Researcher: The target is the bacterial ribonuclease VapC: MILVDTSAWIEFLRDTGSPSCERVTELLGLEIATCDPVRMEVFAGARDEAHLRSLRGLLARATTLETSPTDYEDAAALYRGCRRGGETVRKLIDCLIAAHAIRAHIPLLQADANFDVLARHTPLMLDRV

The starting binder is this nanobody: EVQLQESGGGLVQAGGSLRLSCAASGRTSSTYAMGWFRQAPGKEREFVAEITLRRGLTYYADSVKGRFTISRDNAKNTVYLQMNSLKPEDTAVYYCAADEDYYGESAYWGQGTQVTVSS

Structure prediction before any mutation:
Amino acid sequence: MILVDTSAWIEFLRDTGSPSCERVTELLGLEIATCDPVRMEVFAGARDEAHLRSLRGLLARATTLETSPTDYEDAAALYRGCRRGGETVRKLIDCLIAAHAIRAHIPLLQADANFDVLARHTPLMLDRV
Amino acid sequence: EVQLQESGGGLVQAGGSLRLSCAASGRTSSTYAMGWFRQAPGKEREFVAEITLRRGLTYYADSVKGRFTISRDNAKNTVYLQMNSLKPEDTAVYYCAADEDYYGESAYWGQGTQVTVSS
């Protein structure tokens, strides 16, 4: 099972043809995970209700990892851990997404350099593309 | 910078057809899709249709699905909107848009072309 980050969903939805775009296409036939922070970011890009319904249908294929209050505390710890290692993840929501993947012991598929930073300083595993 | 020029608008009777064109110039590698929005007097601009430039994946608003068809000619950097079974409610200024980000924060717009559907 792989947690698909918003950045990878966006590559797929934009039809970019990037490695992440193609990897999402492969994973649609397999077990994938999502979480509410990712769902929130994807749904925020809906242009109208019809588009929102389509995005809901797409993400309904994934198993939703429920967010726990501990994920927020863990996200803050991940952020601080990166800073102690000399790097800053500017978007705390990326730390929150990473906390879901770490707690579930699954890799994260992404297209955002922030997660490379997280993987260097935390137990976060990345899906290779 | 992307520049967009719409054409093909006009006056048509209900049940009729029109075909809009949007020619793009000043290509950028970040443009992934082009599409159409419309704005009727006193209303907010609304999404009509979009097509991705790589594979031609299409998306439509519910109000036009089944009646409108978006297509592209990448060799001419042009997208088309075929509008069939036109209704008075389709009366609006139609704007071409070129999208450069998923959230729509960086988009280029044409000047618009009027479509008027008489009852």

Where do they meet?

Modeller: Numbering each chain sequentially, without an antibody scheme, the binder's CDR3 lies against target helices carrying Ile10, Leu13, Arg14 and Glu41 to Gly45. CDR2 meets the target loop around Asp15, while binder Glu50 and Asp62 pair with target Arg47 and Arg53. All structures and outcomes here are computed, not measured.

Researcher: How does changing binder Tyr102 to Arg affect recognition of the target?

Modeller: Predicted recognition suffers greatly. This CDR3 tyrosine rests against target Ile10, Leu13, Arg14, Val42 and Gly45, and hydrogen bonds to the Val42 backbone. The variant cannot be placed reliably, but a positive charge probably suits this largely nonpolar patch beside Arg14 poorly.

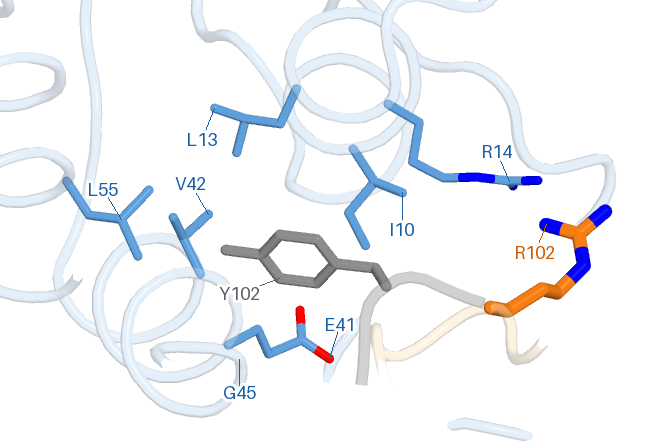
Tyr102 to Arg, overlaid on the earlier pose, with the old side chain gray, the new one orange and target residues including Ile10, Arg14 and Val42 blue. The close-ups each come from a single predicted structure, whose polar contacts are dashed; a bond that most other predictions lack is treated as absent in the text.

Researcher: Suppose its neighbour changes, Tyr103 to Leu. What happens to binding?

Modeller: It is predicted to weaken sharply. The tyrosine contacts target Ile10, Glu41, Ala44 and Gly45 and hydrogen bonds to the Glu41 backbone. No dependable pose emerges with leucine, which suggests hydrophobicity alone is insufficient here.

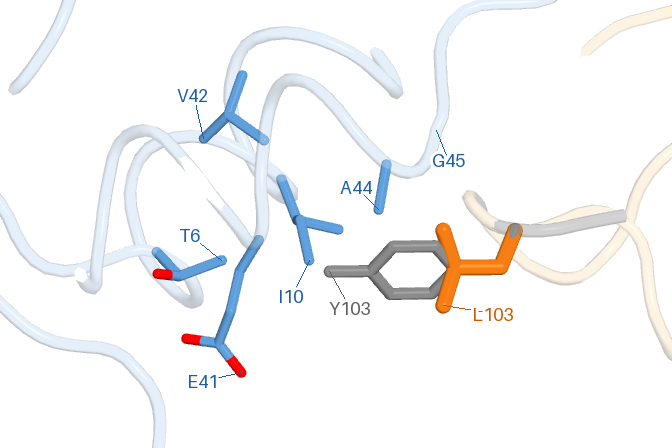
Tyr103 to Leu, with target Ile10, Glu41, Ala44 and Gly45.

Researcher: Is Arg55 to Asn, in CDR2, harmful or helpful?

Modeller: Very harmful, the prediction says. Arginine lies against target Asp15, forming a salt bridge and a hydrogen bond from its own backbone. The variant's placement is uncertain, but short, neutral asparagine cannot supply that charge pairing.

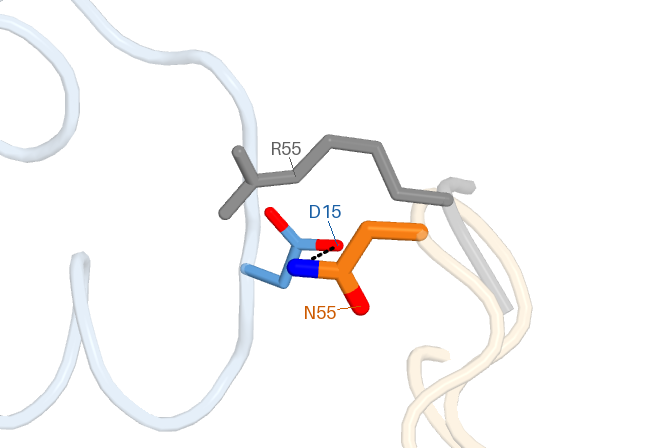
Arg55 to Asn, with target Asp15.

Researcher: Does Asp99 to Pro, in CDR3, make the binder stickier?

Modeller: Yes, it is predicted to be much stickier, and this becomes the current lead. Aspartate has no consistent target contact, and proline only grazes target Arg14. Binder Arg54 and Leu57 even lose contact with target Thr16 and Asp15, respectively. The contacts don't explain the gain; proline may stiffen the loop in a useful shape.

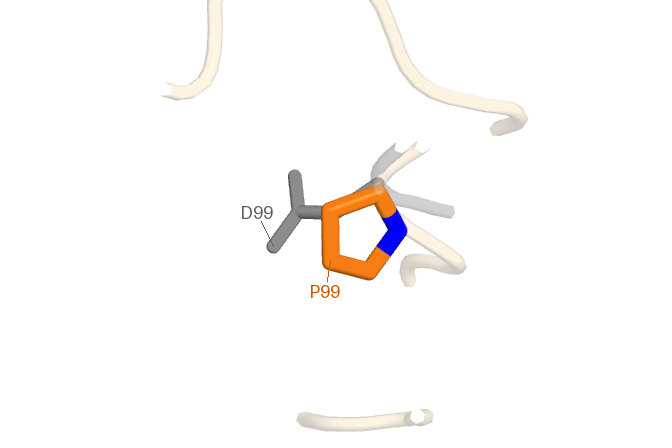
Asp99 to Pro, with no target residue close enough to draw.

Researcher: With Pro99 carried forward, what does Leu57 to Ile do for recognition?

Modeller: Modelled recognition looks essentially the same. This CDR2 leucine has no steady partner in the current lead, and isoleucine merely brushes target Asp15. Binder Tyr102 gains a backbone hydrogen bond to target Arg47 without evident benefit, so leucine stays.

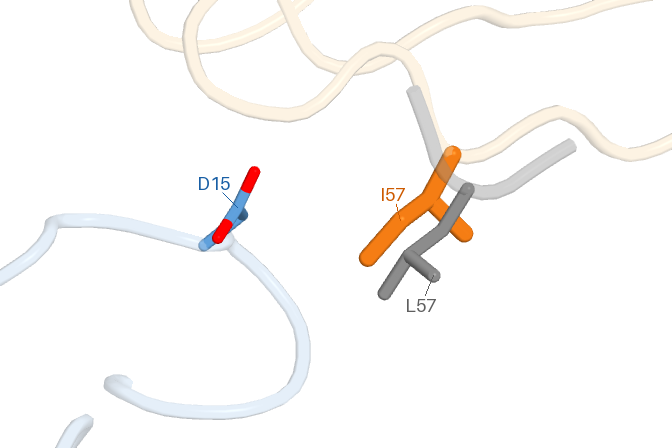
Leu57 to Ile, with target Asp15.

Researcher: Suppose Arg54 to Lys is introduced in CDR2. What happens?

Modeller: Binding is expected to weaken. Arginine touches target Asp15 and Gly17 and forms a salt bridge with Asp15. Lysine keeps the Gly17 contact and makes a backbone hydrogen bond to Asp15, but loses the bridge. New contacts between binder Arg55 and target Phe12 apparently don't compensate.

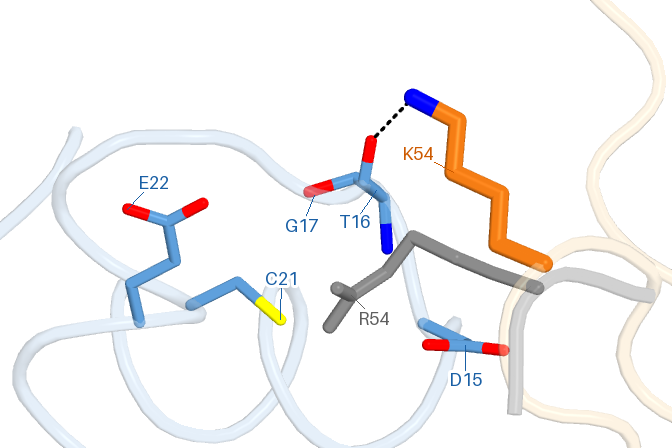
Arg54 to Lys, with target Asp15, Gly17 and Glu22.

Researcher: Is Asp101 to Ser, in CDR3, harmful or helpful?

Modeller: Harmful, by the prediction. Aspartate lightly touches target Arg14, whereas serine has no stable contact, and binder Tyr102 also loses Arg14. A negative charge near that arginine may matter more than the slight contact suggests.

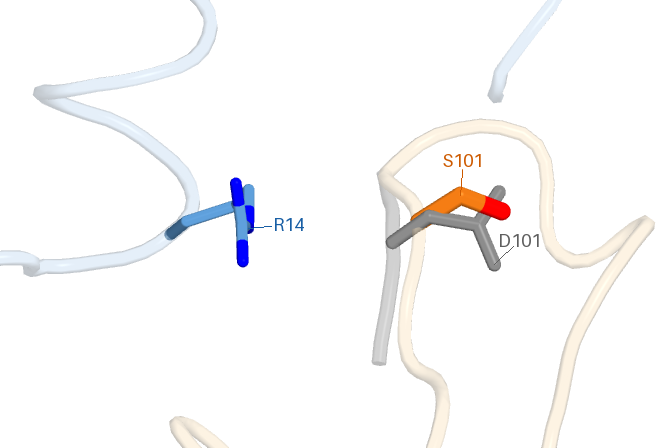
Asp101 to Ser, with target Arg14.

Researcher: Does Tyr59 to Ser, in CDR2, make it stickier?

Modeller: Yes, stickier as modelled, so Ser59 joins Pro99 in the current lead. Tyrosine lies against target Asp48, Ala50 and His51, hydrogen bonding to Asp48 and the His51 backbone. Serine trades these for a hydrogen bond to target Arg47. A small polar group may fit better beside that arginine.

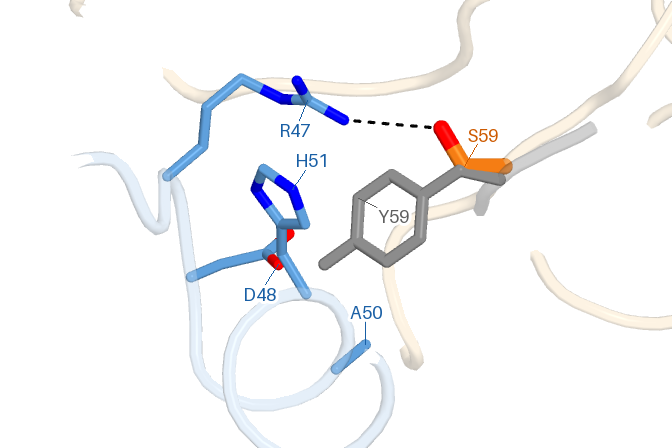
Tyr59 to Ser, with target Arg47, Asp48, Ala50 and His51.

Researcher: Can you help me understand the effect of Tyr102 to Asn?

Modeller: Computed recognition suffers badly. Asparagine holds none of the ring's contacts with the target helices. Neighbouring contacts rearrange too: binder Tyr103 loses target Ile10, and a backbone hydrogen bond to target Arg14 passes from binder Glu100 to Asp101. Asparagine is probably too small and polar for this patch.

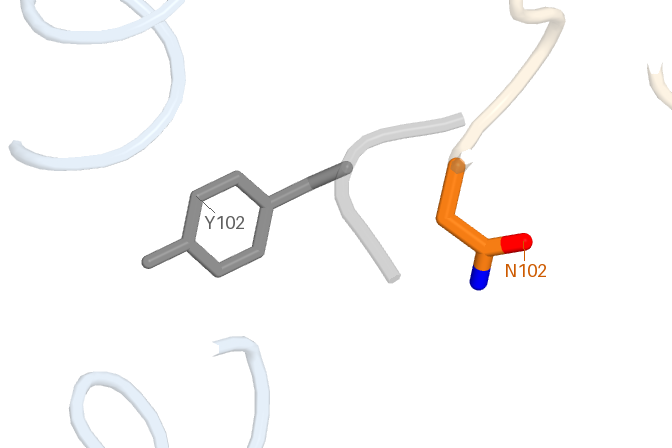
Tyr102 to Asn, with the old binder overlaid on the new pose and no target residue near enough to draw.

Researcher: Suppose CDR3 takes Glu100 to Ala. What happens to binding?

Modeller: It is predicted to weaken. The backbone of Glu100 hydrogen bonds to target Arg14, which alanine only skims. Alanine has the same backbone groups, so the effect may be indirect, through loop shape or lost attraction to the arginine.

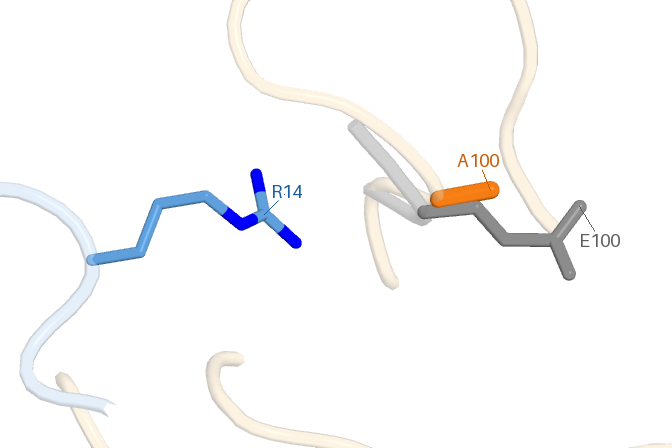
Glu100 to Ala, with target Arg14.

Researcher: Is Arg54 to Ser harmful or helpful?

Modeller: Very harmful, as computed. In the current lead, Arg54 forms salt bridges with target Asp15 and Glu22, hydrogen bonds to the Asp15 backbone and touches Gly17. Serine scarcely reaches Asp15, and binder Tyr102 loses target Arg14. Both length and charge seem to matter.

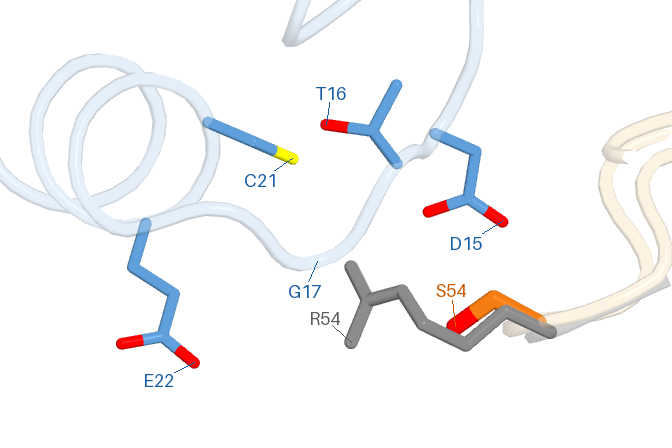
Arg54 to Ser, with target Asp15, Gly17 and Glu22.

Researcher: Does Asp101 to Tyr make the binder stickier?

Modeller: No, far less sticky in the prediction. Where aspartate only grazes target Arg14, tyrosine settles against both Leu13 and Arg14, and further contacts appear elsewhere. However, binder Ser59 loses its hydrogen bond to target Arg47, and binder Asp62 its salt bridge to target Arg53. The ring may shift the whole binder, besides removing a useful charge.

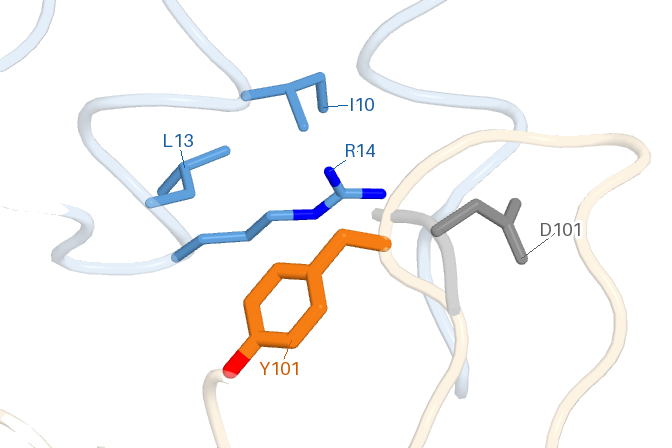
Asp101 to Tyr, with the old binder overlaid on the new pose beside target Ile10, Leu13 and Arg14.

Researcher: How does Arg54 to Phe affect recognition?

Modeller: Predicted recognition suffers severely. Phenylalanine still lies against target Asp15 and Gly17, but the salt bridges and hydrogen bond disappear. Bulk alone seems a poor match for this acidic patch.

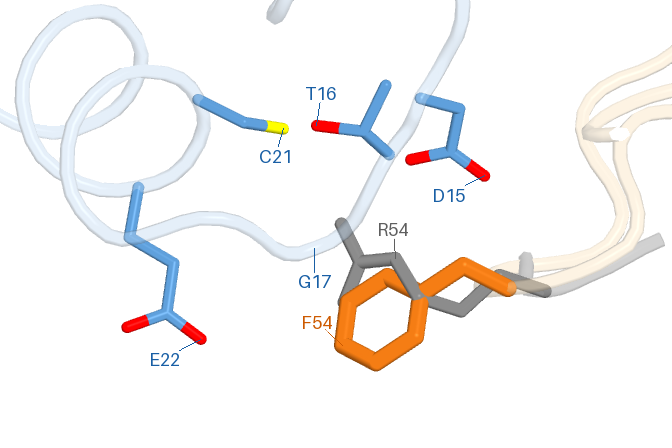
Arg54 to Phe, with target Asp15, Gly17 and Glu22.

Researcher: Suppose the edit is Tyr102 to Ile. What follows?

Modeller: Binding is expected to weaken greatly. Isoleucine only brushes target Ile10, Arg14 and Gly45, and lacks tyrosine's bond to the Val42 backbone. Binder Glu100 and Tyr103 lose their hydrogen bonds to the target as well. With charged, polar and aliphatic replacements all faring poorly, the position seems to need tyrosine's ring, its hydroxyl, or both.

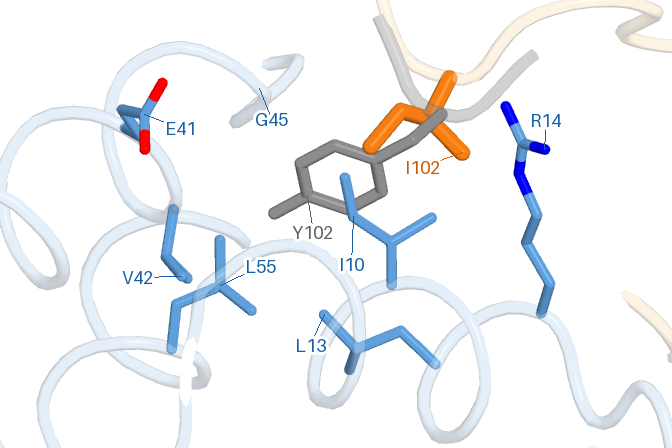
Tyr102 to Ile, with target Ile10, Leu13, Arg14, Val42 and Gly45.

Researcher: Is Asp101 to Gln harmful or helpful?

Modeller: Strongly harmful, as modelled. A light touch on target Arg14 becomes a hydrogen bond from the glutamine's backbone, but binder Tyr32 loses target Thr16 and binder Ser59 loses target Arg47. Serine, tyrosine and glutamine all remove the negative charge, a plausible shared cause, and the larger two may also disturb the fit.

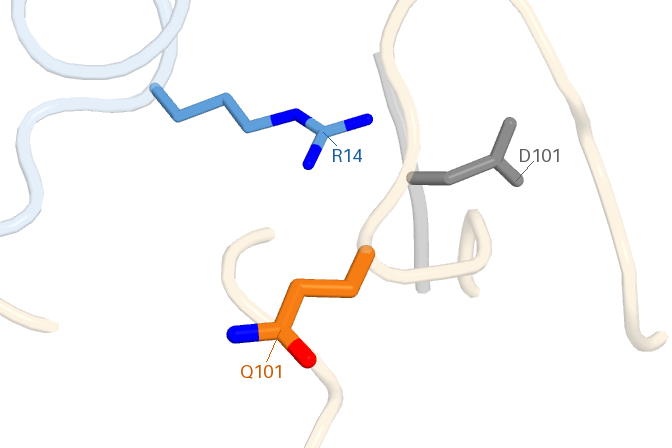
Asp101 to Gln, with target Arg14.

Researcher: Does Tyr103 to Trp make it stickier?

Modeller: No, it is predicted to be less sticky. Tryptophan keeps target Ile10, Glu41 and Ala44, including the hydrogen bond to the Glu41 backbone, and exchanges Gly45 for Thr6. CDR2 gains contacts, but binder Tyr32 and Tyr102 lose target Thr16 and Arg14, respectively. The larger ring may nudge its neighbours aside.

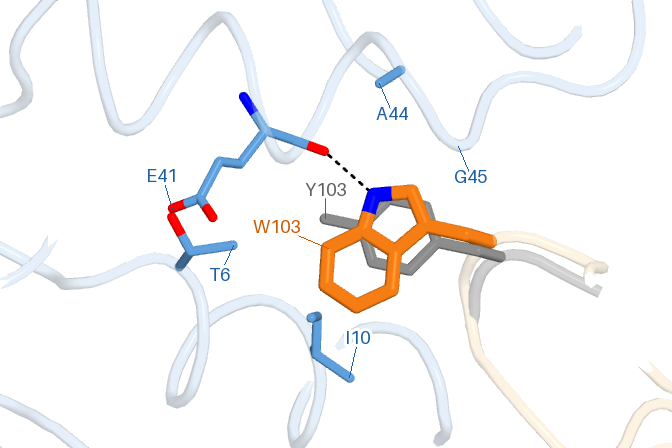
Tyr103 to Trp, with target Thr6, Ile10, Glu41, Ala44 and Gly45.

Researcher: Which design comes out best overall?

Modeller: The one combining Asp99 to Pro and Tyr59 to Ser. It has a confidently modelled interface and is predicted to bind far better than the start: EVQLQESGGGLVQAGGSLRLSCAASGRTSSTYAMGWFRQAPGKEREFVAEITLRRGLTSYADSVKGRFTISRDNAKNTVYLQMNSLKPEDTAVYYCAAPEDYYGESAYWGQGTQVTVSS

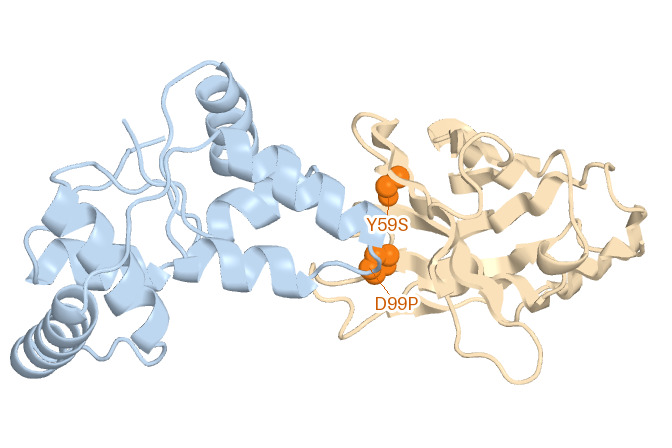
The final complex, with the target pale blue, the binder pale orange and the side chains from Asp99 to Pro and Tyr59 to Ser as orange spheres.

Researcher: What does this target want from a binder?

Modeller: The predictions favor tyrosines at binder positions 102 and 103, covering the target's helical patch and bonding to its backbone. They favor arginines at binder positions 54 and 55 against target Asp15, with Arg54 also reaching target Glu22, and acidic binder residues at 100 and 101 near target Arg14. Proline suits binder position 99 and small, polar serine suits 59, while 57 accepts leucine or isoleucine.

They argue against shrinking either tyrosine, enlarging Tyr103, neutralising those acids, or replacing the arginines, even with lysine at 54. Extra local contact is not favored when it costs polar pairings elsewhere in the interface.